# Reading a minibinder interface against an LprI domain, mutant by mutant

The target is a lysozyme inhibitor LprI N-terminal domain-containing protein from unclassified Candidatus Rokubacteria, and the sequence here may be just one domain of it. The site is mostly helical, with some loop at its edge, and mixes small, hydrophobic and charged side chains.

Target sequence: MNTPGMTLVVLGLTAFCNSGASDGRLTSAQPGPITCALDPGGVRYQRPCEAQFASSAANIKAKASVLQKVGVELGLSRDKIAEVADKTLNSVAWLRDLCADWNACAISQDAYQERKTRLVAIEDNFYSLARQAEKLRQAGTTKSVSDPAVRDLEARFAVHVAEASRLAPGR

Our 85-residue minibinder meets this site with its first and third helices.

Starting binder: SKELVRQMKAALLEALEDILEIAEEMGLDPIANKVKELMEALEKAKTAEDVMEVSDKFDELLNFLIDGDYENVDKEFNVDLDFDN

Predicted starting complex, target first:
Amino acid sequence: MNTPGMTLVVLGLTAFCNSGASDGRLTSAQPGPITCALDPGGVRYQRPCEAQFASSAANIKAKASVLQKVGVELGLSRDKIAEVADKTLNSVAWLRDLCADWNACAISQDAYQERKTRLVAIEDNFYSLARQAEKLRQAGTTKSVSDPAVRDLEARFAVHVAEASRLAPGR
Amino acid sequence: SKELVRQMKAALLEALEDILEIAEEMGLDPIANKVKELMEALEKAKTAEDVMEVSDKFDELLNFLIDGDYENVDKEFNVDLDFDN
């Protein structure tokens, strides 16, 4: 006898045993928790630190390319724009480091959230700088731009660099 | 100019393609599906403003990755961009 019930049971067990393989389904592939005494209940769910870093870095680089092209049309310094982008990428790298601390149970939830909030704010501010530059470009019909508005954007670049630099570890 | 918009779209498309590859390798279907929607919206973008709207939505999606909140992407994140087509 080769009943369908025997076959189904074997297939079900096989599928269950293989559910942890990277088969491409989110609902079946969530990373397992780790023991973490810093969290309520003693467990912590891991995060994909390298995917997170790659995602953020790619987006920052794309926006930095946009900012370079737009900023040159406004007469902004290429070196200053590059510095703003570089300091923003540093904060993304520190977010990856923070994520690693989370996965290692090396940081409490409150401390993690506090530092994440500050580092994410650097990314958000960079996006705001890129948006401001594009608005200024769109306002100029003769390629001349208002000196006060461009100067304000340059001042925001300097503040951004200083704020991003203050978040460096061990400072 | 039309050249600026083309360059903006190319840079953002490269970033979207990188994230799609990562999401597919990791089996993060909710993320991958939303990235595909953003890529479709980007194809329809005609102005620098359109591209920046796609970029802003992409930023929102990346926050779900940072927070590890994959279960809520379908419920809380909508691309819903309509460029005067």

All structures are predicted, and every binding outcome is computed from them rather than measured. Each mutant is built on and compared with the best design so far, called the template. Substitutions are always in the binder.

## 1. A11I+M26R

Q: In helix 1, Ala11 rests on target Ala62 and Met26 on target Pro48. Is A11I+M26R predicted to bind less well than the starting template?

A: No, far better, and it becomes the template. The pose shifts, and Ile11 covers target Ala58 as well as Ala62. Arg26 stays against target Pro48 and hydrogen-bonds to the backbone of Ser28 and Gln46. Fuller packing and new polar contacts may both help, but we cannot divide the credit.

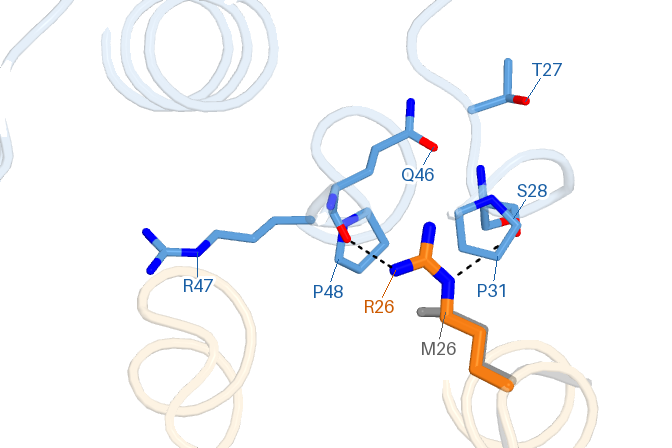
M26R near target Ser28, Gln46 and Pro48, with the old binder laid onto the new pose (old side chain gray, new orange, target blue). The close-ups each come from a single predicted structure, whose polar contacts are dashed; the text goes by what most predictions agree on, which may be fewer bonds.

## 2. E53D+N63Q

Q: In helix 3, Glu53 has no steady partner and Asn63 only grazes target Val120. Does E53D+N63Q bind more tightly in the model?

A: Yes, more tightly, and both substitutions carry forward. Asp53 forms a salt bridge with target Arg131, while Gln63 hydrogen-bonds to target Lys116. Each keeps its chemistry but changes length, which probably suits the distance to its partner.

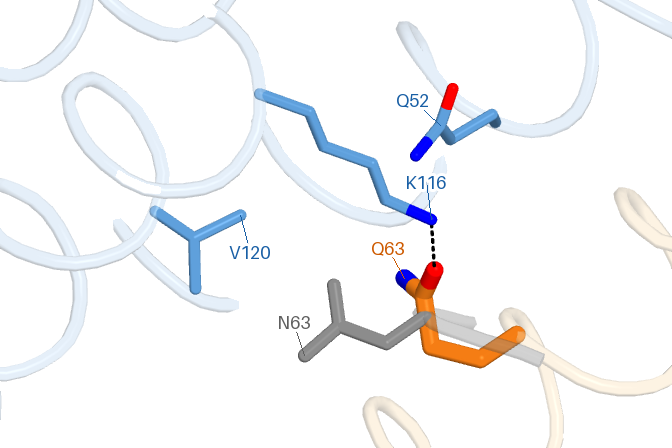
N63Q with target Gln52, Lys116 and Val120.

## 3. D59L

Q: Asp59, in helix 3, sits near the like charge of target Glu123. Should D59L be considered a predicted gain-of-binding mutant?

A: No, it loses heavily. Leu59 contacts target Ser56, Asn59 and Tyr127, but binder Gln63 and Asp67 lose their bonds to target Lys116 and Arg47. Despite the apparent repulsion, this polar pocket seems to suit aspartate better than leucine.

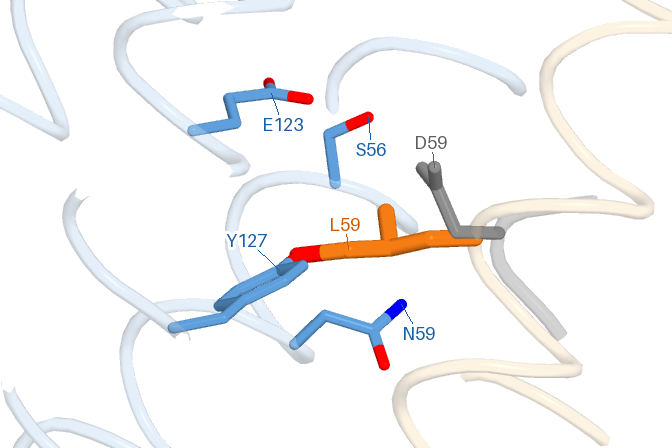
D59L among target Ser56, Asn59, Glu123 and Tyr127.

## 4. D56Y+I66F

Q: Along helix 3, Asp56 makes salt bridges with target Lys63 and Arg131, and Ile66 leans on target Gln52. How does D56Y+I66F stack up against the template on predicted binding?

A: Far behind it. Both rings find surfaces to lie against, and Phe66 reaches target Leu95 and Lys116. However, the salt bridges vanish, the pose moves, and helix 1 loses contacts with target Ala62 and Val66. Lost charge pairing, added bulk or both could be responsible.

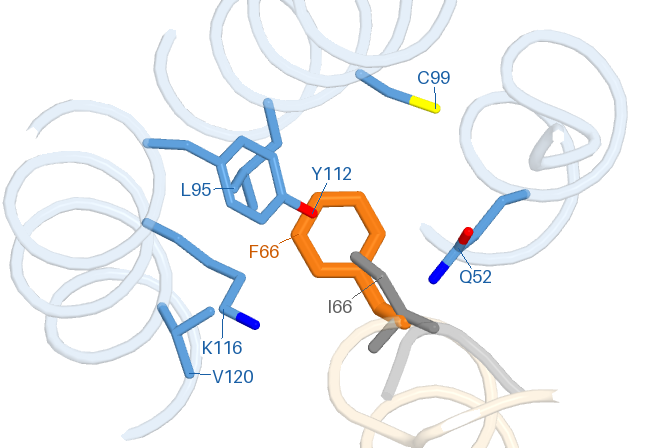
I66F near target Gln52, Leu95 and Lys116, with the old binder overlaid on the new pose.

## 5. D53W

Q: Asp53 pairs with target Arg131. Should I prioritize D53W when choosing which binders to make?

A: No, predicted binding falls. Tryptophan can stack against arginine, but Trp53 only brushes Arg131, apparently giving up a salt bridge for little in return.

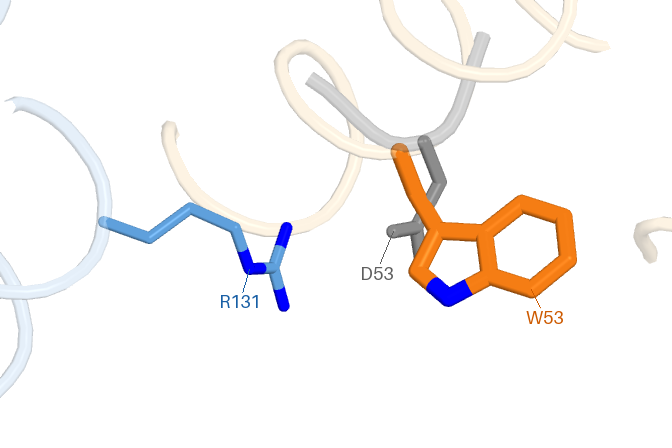
D53W beside target Arg131.

## 6. L4Q

Q: Leu4, early in helix 1, nestles against target Ser65, Val66 and Lys69. Does L4Q strengthen or weaken the modelled complex?

A: It weakens it greatly. Gln4 hydrogen-bonds to the backbone of target Ser65 and still touches Lys69, but leaves Val66. The new bond seems a poor substitute for hydrophobic cover.

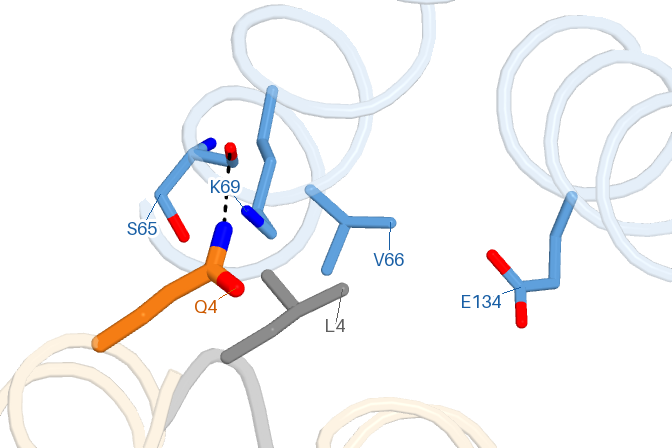
L4Q with target Ser65, Val66 and Lys69.

## 7. L4K+L65F

Q: Leu4 covers that same patch, while Leu65, in helix 3, lies against target Pro48. Is L4K+L65F expected to bind less well than the template?

A: Yes, far less well, and no reliable pose emerges. A positive charge near target Lys69 is a plausible problem, consistent with the poor showing of polar Gln4, but Phe65 may contribute too.

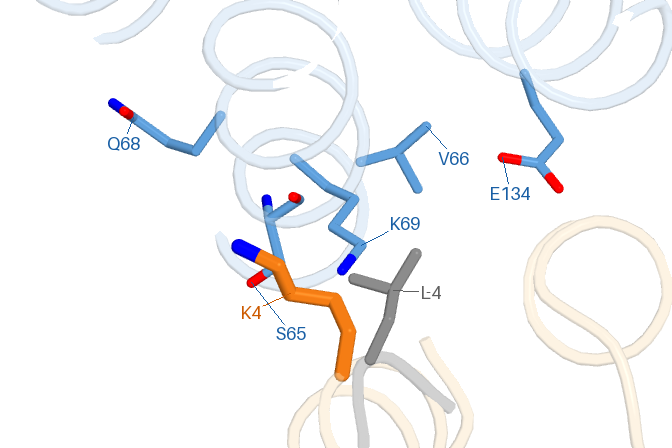
L4K laid onto the earlier design's pose, near target Ser65, Val66 and Lys69.

## 8. E25V+I66P

Q: Glu25, in helix 1, scarcely reaches target Leu26, and Ile66 rests on target Gln52. Is E25V+I66P predicted to bind more tightly?

A: No, binding is much weaker. Val25 finds no steady partner. Pro66 keeps the Gln52 contact and makes a backbone hydrogen bond to target Arg47, but binder Gln63 and Asp67 lose their links to target Lys116 and Arg47. Proline may distort the end of helix 3, though it is not tested alone.

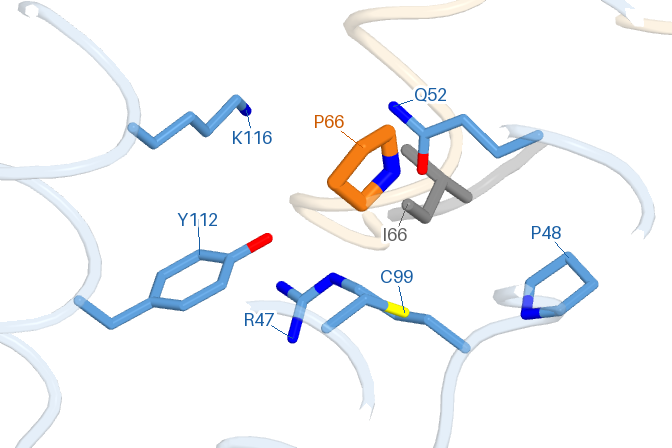
I66P near target Arg47, Gln52 and Lys116.

## 9. A15Q

Q: Ala15, midway along helix 1, lightly touches target Ser55 and Ala58. Should A15Q count as a gain-of-binding mutant in the model?

A: No, it loses a great deal, and the binder cannot be placed with confidence. Alanine's light contact may reflect a tight space between helices, with no room for glutamine.

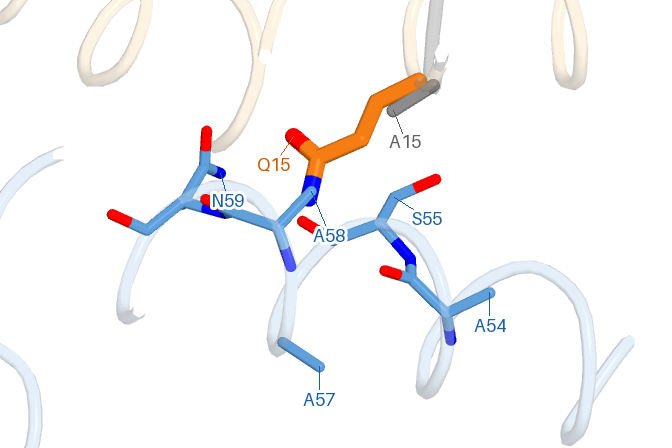
A15Q placed on the earlier design's pose, facing target Ser55, Ala58 and Asn59.

## 10. D53Q+D67Q

Q: Asp53 and Asp67 form salt bridges with target Arg131 and Arg47, respectively. How does D53Q+D67Q compare with the template on computed binding?

A: It falls far behind, with no trustworthy pose. Removing negative charges from well-separated parts of helix 3 probably loosens its hold on these basic residues, though their individual shares are unknown.

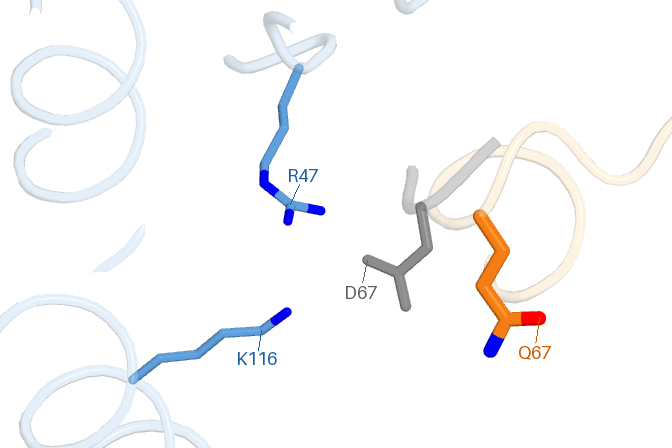
D67Q with target Arg47 and Lys116.

## 11. I66M

Q: Ile66 sits against target Gln52. Should I move I66M up the queue of binders to make?

A: Yes, predicted binding rises, and this is the new template. Met66 lies along target Lys116 and makes backbone hydrogen bonds to Arg47 and Tyr112. Binder Gln63 gains contact with target Val120, and Leu65 a backbone bond to target Gln52, although Asp67 loses its Arg47 salt bridge. A flexible, unbranched chain may let this end settle better than isoleucine does.

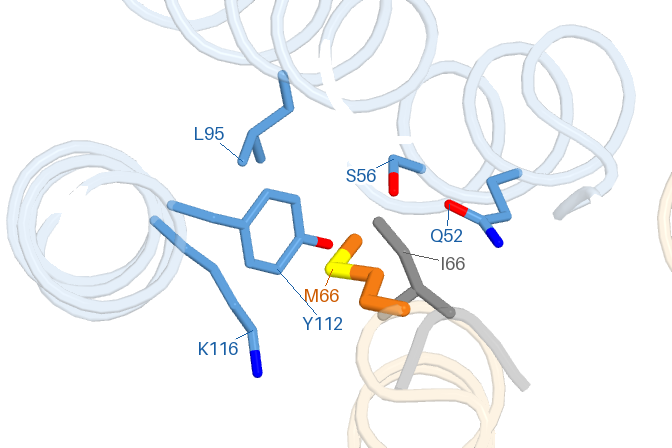
I66M near target Gln52, Tyr112 and Lys116, with the old binder overlaid on the new pose.

## 12. D53Y

Q: Asp53 still pairs with target Arg131. Does D53Y strengthen or weaken the predicted complex?

A: It weakens it. Tyr53 makes no lasting target contact, and neighboring binder Met52 loses touch with target Lys63. As with tryptophan, a ring seems unable to replace the charge pair.

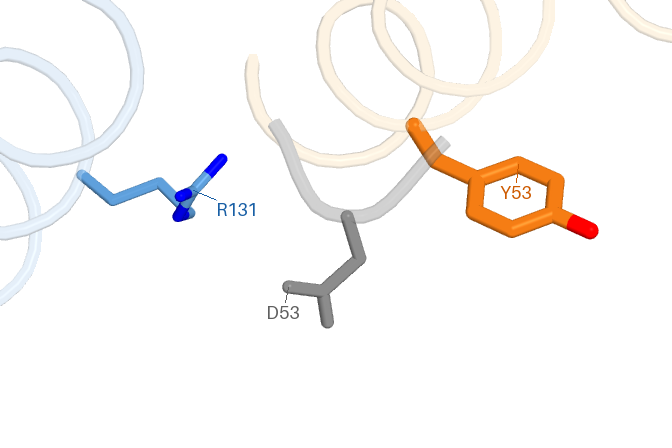
D53Y beside target Arg131.

## 13. R26E

Q: Arg26 touches target Pro31 and Pro48 and hydrogen-bonds to the backbone of Gln46. Does R26E bind less well in the model?

A: Yes, less well. Glu26 contacts target Gln30 instead. Glutamate is shorter and cannot donate a hydrogen bond to a backbone carbonyl, which likely costs it arginine's grip on the loop.

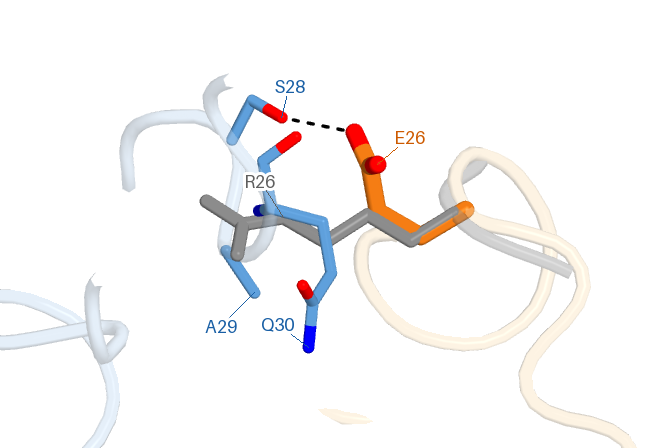
R26E near target Ser28, Ala29 and Gln30, with the old binder overlaid on the new pose.

## 14. A15F+L62H

Q: Ala15 skims target Ala54, Ser55 and Ala58, while Leu62, in helix 3, rests on that same Ser55. Is A15F+L62H expected to bind more tightly?

A: No, far more weakly. Phe15 spreads over target Ala58, Asn59 and Ala62, and His62 hydrogen-bonds to target Ser55, Ser56 and Glu123. Yet the pose shifts, pulling binder Leu4 off target Val66 and Met8 off target Ala62. Crowding at position 15 would fit the A15Q result, but His62 may share the blame.

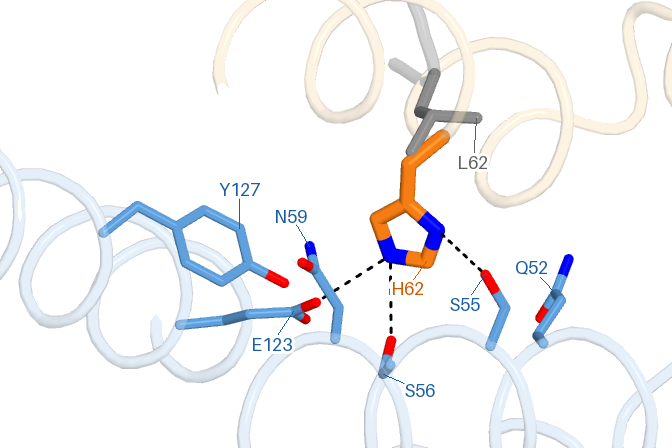
L62H among target Ser55, Ser56 and Glu123.

## 15. Q63V+D67Y

Q: Gln63 hydrogen-bonds to target Lys116 and touches Val120. Asp67 now has a salt bridge to target Lys116, a hydrogen bond to Gln113 and a backbone bond to Arg47. Is Q63V+D67Y a predicted gain-of-binding mutant?

A: No, it loses badly. Val63 has no steady partner, and Tyr67 keeps only a hydrogen bond to Lys116. The binder shifts, and its Arg26 leaves target Pro31 and Pro48. Dismantling the polar network around Lys116 is the likely cause.

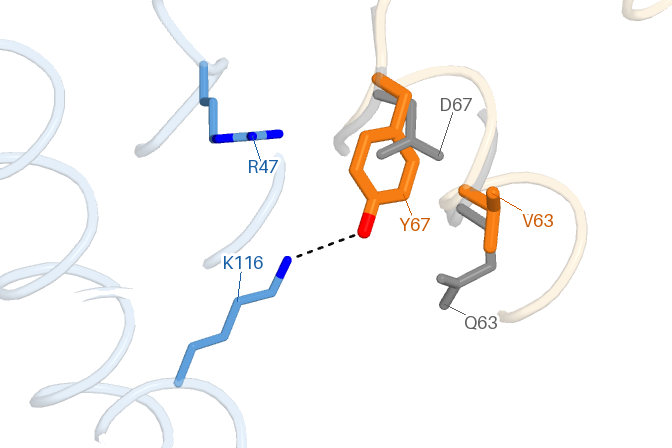
Q63V+D67Y near target Arg47 and Lys116, with the old binder overlaid on the new pose.

## 16. L12P+M52H

Q: Leu12, in helix 1, covers target Asn59 and Ala62. Met52, in helix 3, lies among target Lys63, Val66, Ala130, Arg131 and Glu134. Where does L12P+M52H stand on predicted binding?

A: Far behind the template, with no dependable pose. Proline may disrupt helix 1, and histidine may fit poorly where flexible methionine lay. Either could be enough.

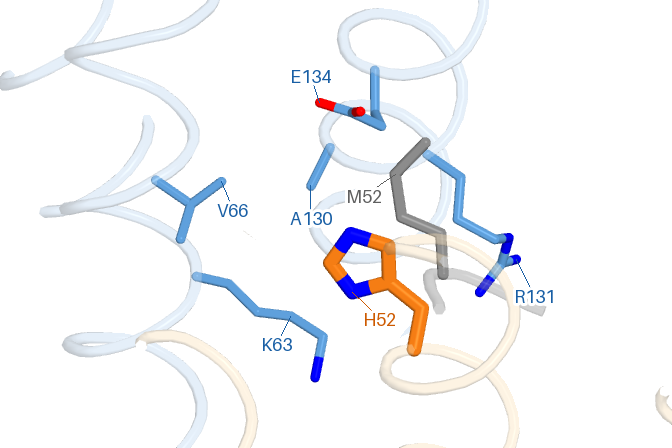
M52H with target Lys63, Val66, Ala130, Arg131 and Glu134.

## 17. M8Q+R26Y

Q: In helix 1, Met8 lies over target Ala62 and Val66, and Arg26 holds target Pro31, Gln46 and Pro48. Should I prioritize M8Q+R26Y?

A: No, predicted binding drops steeply. Gln8 retains only Val66, and Tyr26 merely grazes target Ala29 and Gln30. Reduced hydrophobic cover and the lost loop contacts probably both matter.

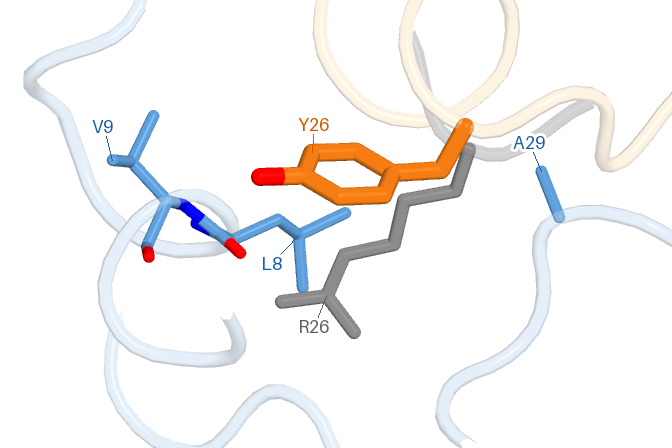
R26Y near target Leu8, Val9 and Ala29, with the old binder overlaid on the new pose.

## 18. F58I+D67E

Q: Phe58, in helix 3, rests on target Ser55, and Asp67 bonds with target Arg47, Gln113 and Lys116. Does F58I+D67E strengthen or weaken the modelled complex?

A: It weakens it. Glu67 keeps aspartate's partners, and Ile58 touches target Asn59 as well as Ser55, so these contacts don't explain the decline. Indirect effects might: binder Gln63 loses its bond to target Lys116, and Leu12 slips off target Asn59.

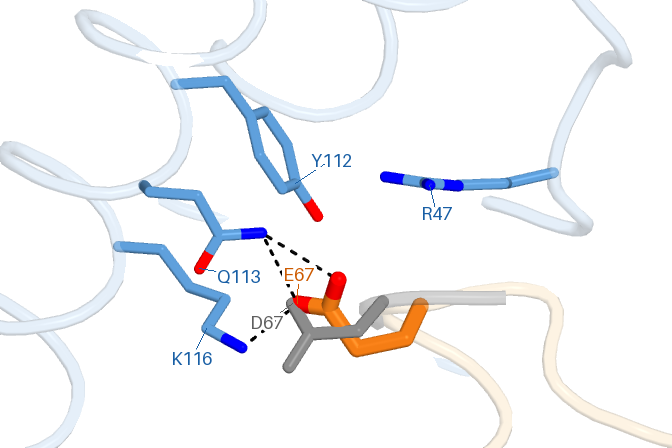
D67E with target Arg47, Gln113 and Lys116.

## What this target wants from a binder

The best design is mutant 11, carrying A11I+M26R+E53D+N63Q+I66M. It is predicted to bind far better than the start, with a confidently modelled interface.

Final binder: SKELVRQMKAILLEALEDILEIAEERGLDPIANKVKELMEALEKAKTAEDVMDVSDKFDELLQFLMDGDYENVDKEFNVDLDFDN

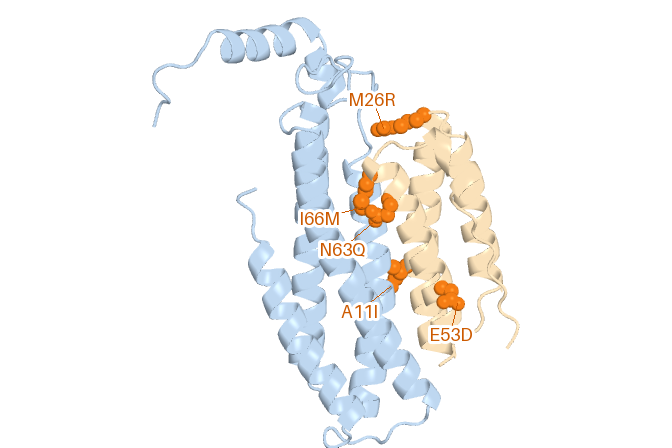
The final complex, with the target pale blue, the binder pale orange and side chains that differ from the start as orange spheres.

On binder helix 1, the predictions favor hydrophobic Leu4, Met8, Ile11 and Leu12 along the target helix from Ala58 to Lys69. They also favor a small residue at position 15 and arginine at 26, where it reaches the target loop around Gln46 and Pro48.

On binder helix 3, they favor acids facing the target's basic residues: Asp53 at Arg131, Asp56 at Lys63 and Arg131, and Asp67 at Lys116. Binder Gln63 also bonds to Lys116, and Asp59 is preferred to leucine despite its acidic neighbors. Flexible Met52 and Met66 supply packing. Evidence is firmest at binder positions 4, 15, 26, 53, 59 and 66, where single substitutions are tested.

The predictions argue against polar residues at 4, bulk at 15, acid at 26, rings at 53 and, less certainly, proline in either contact helix. Above all, they discourage trading an established salt bridge or hydrophobic patch for a new contact that unseats the rest of the binder.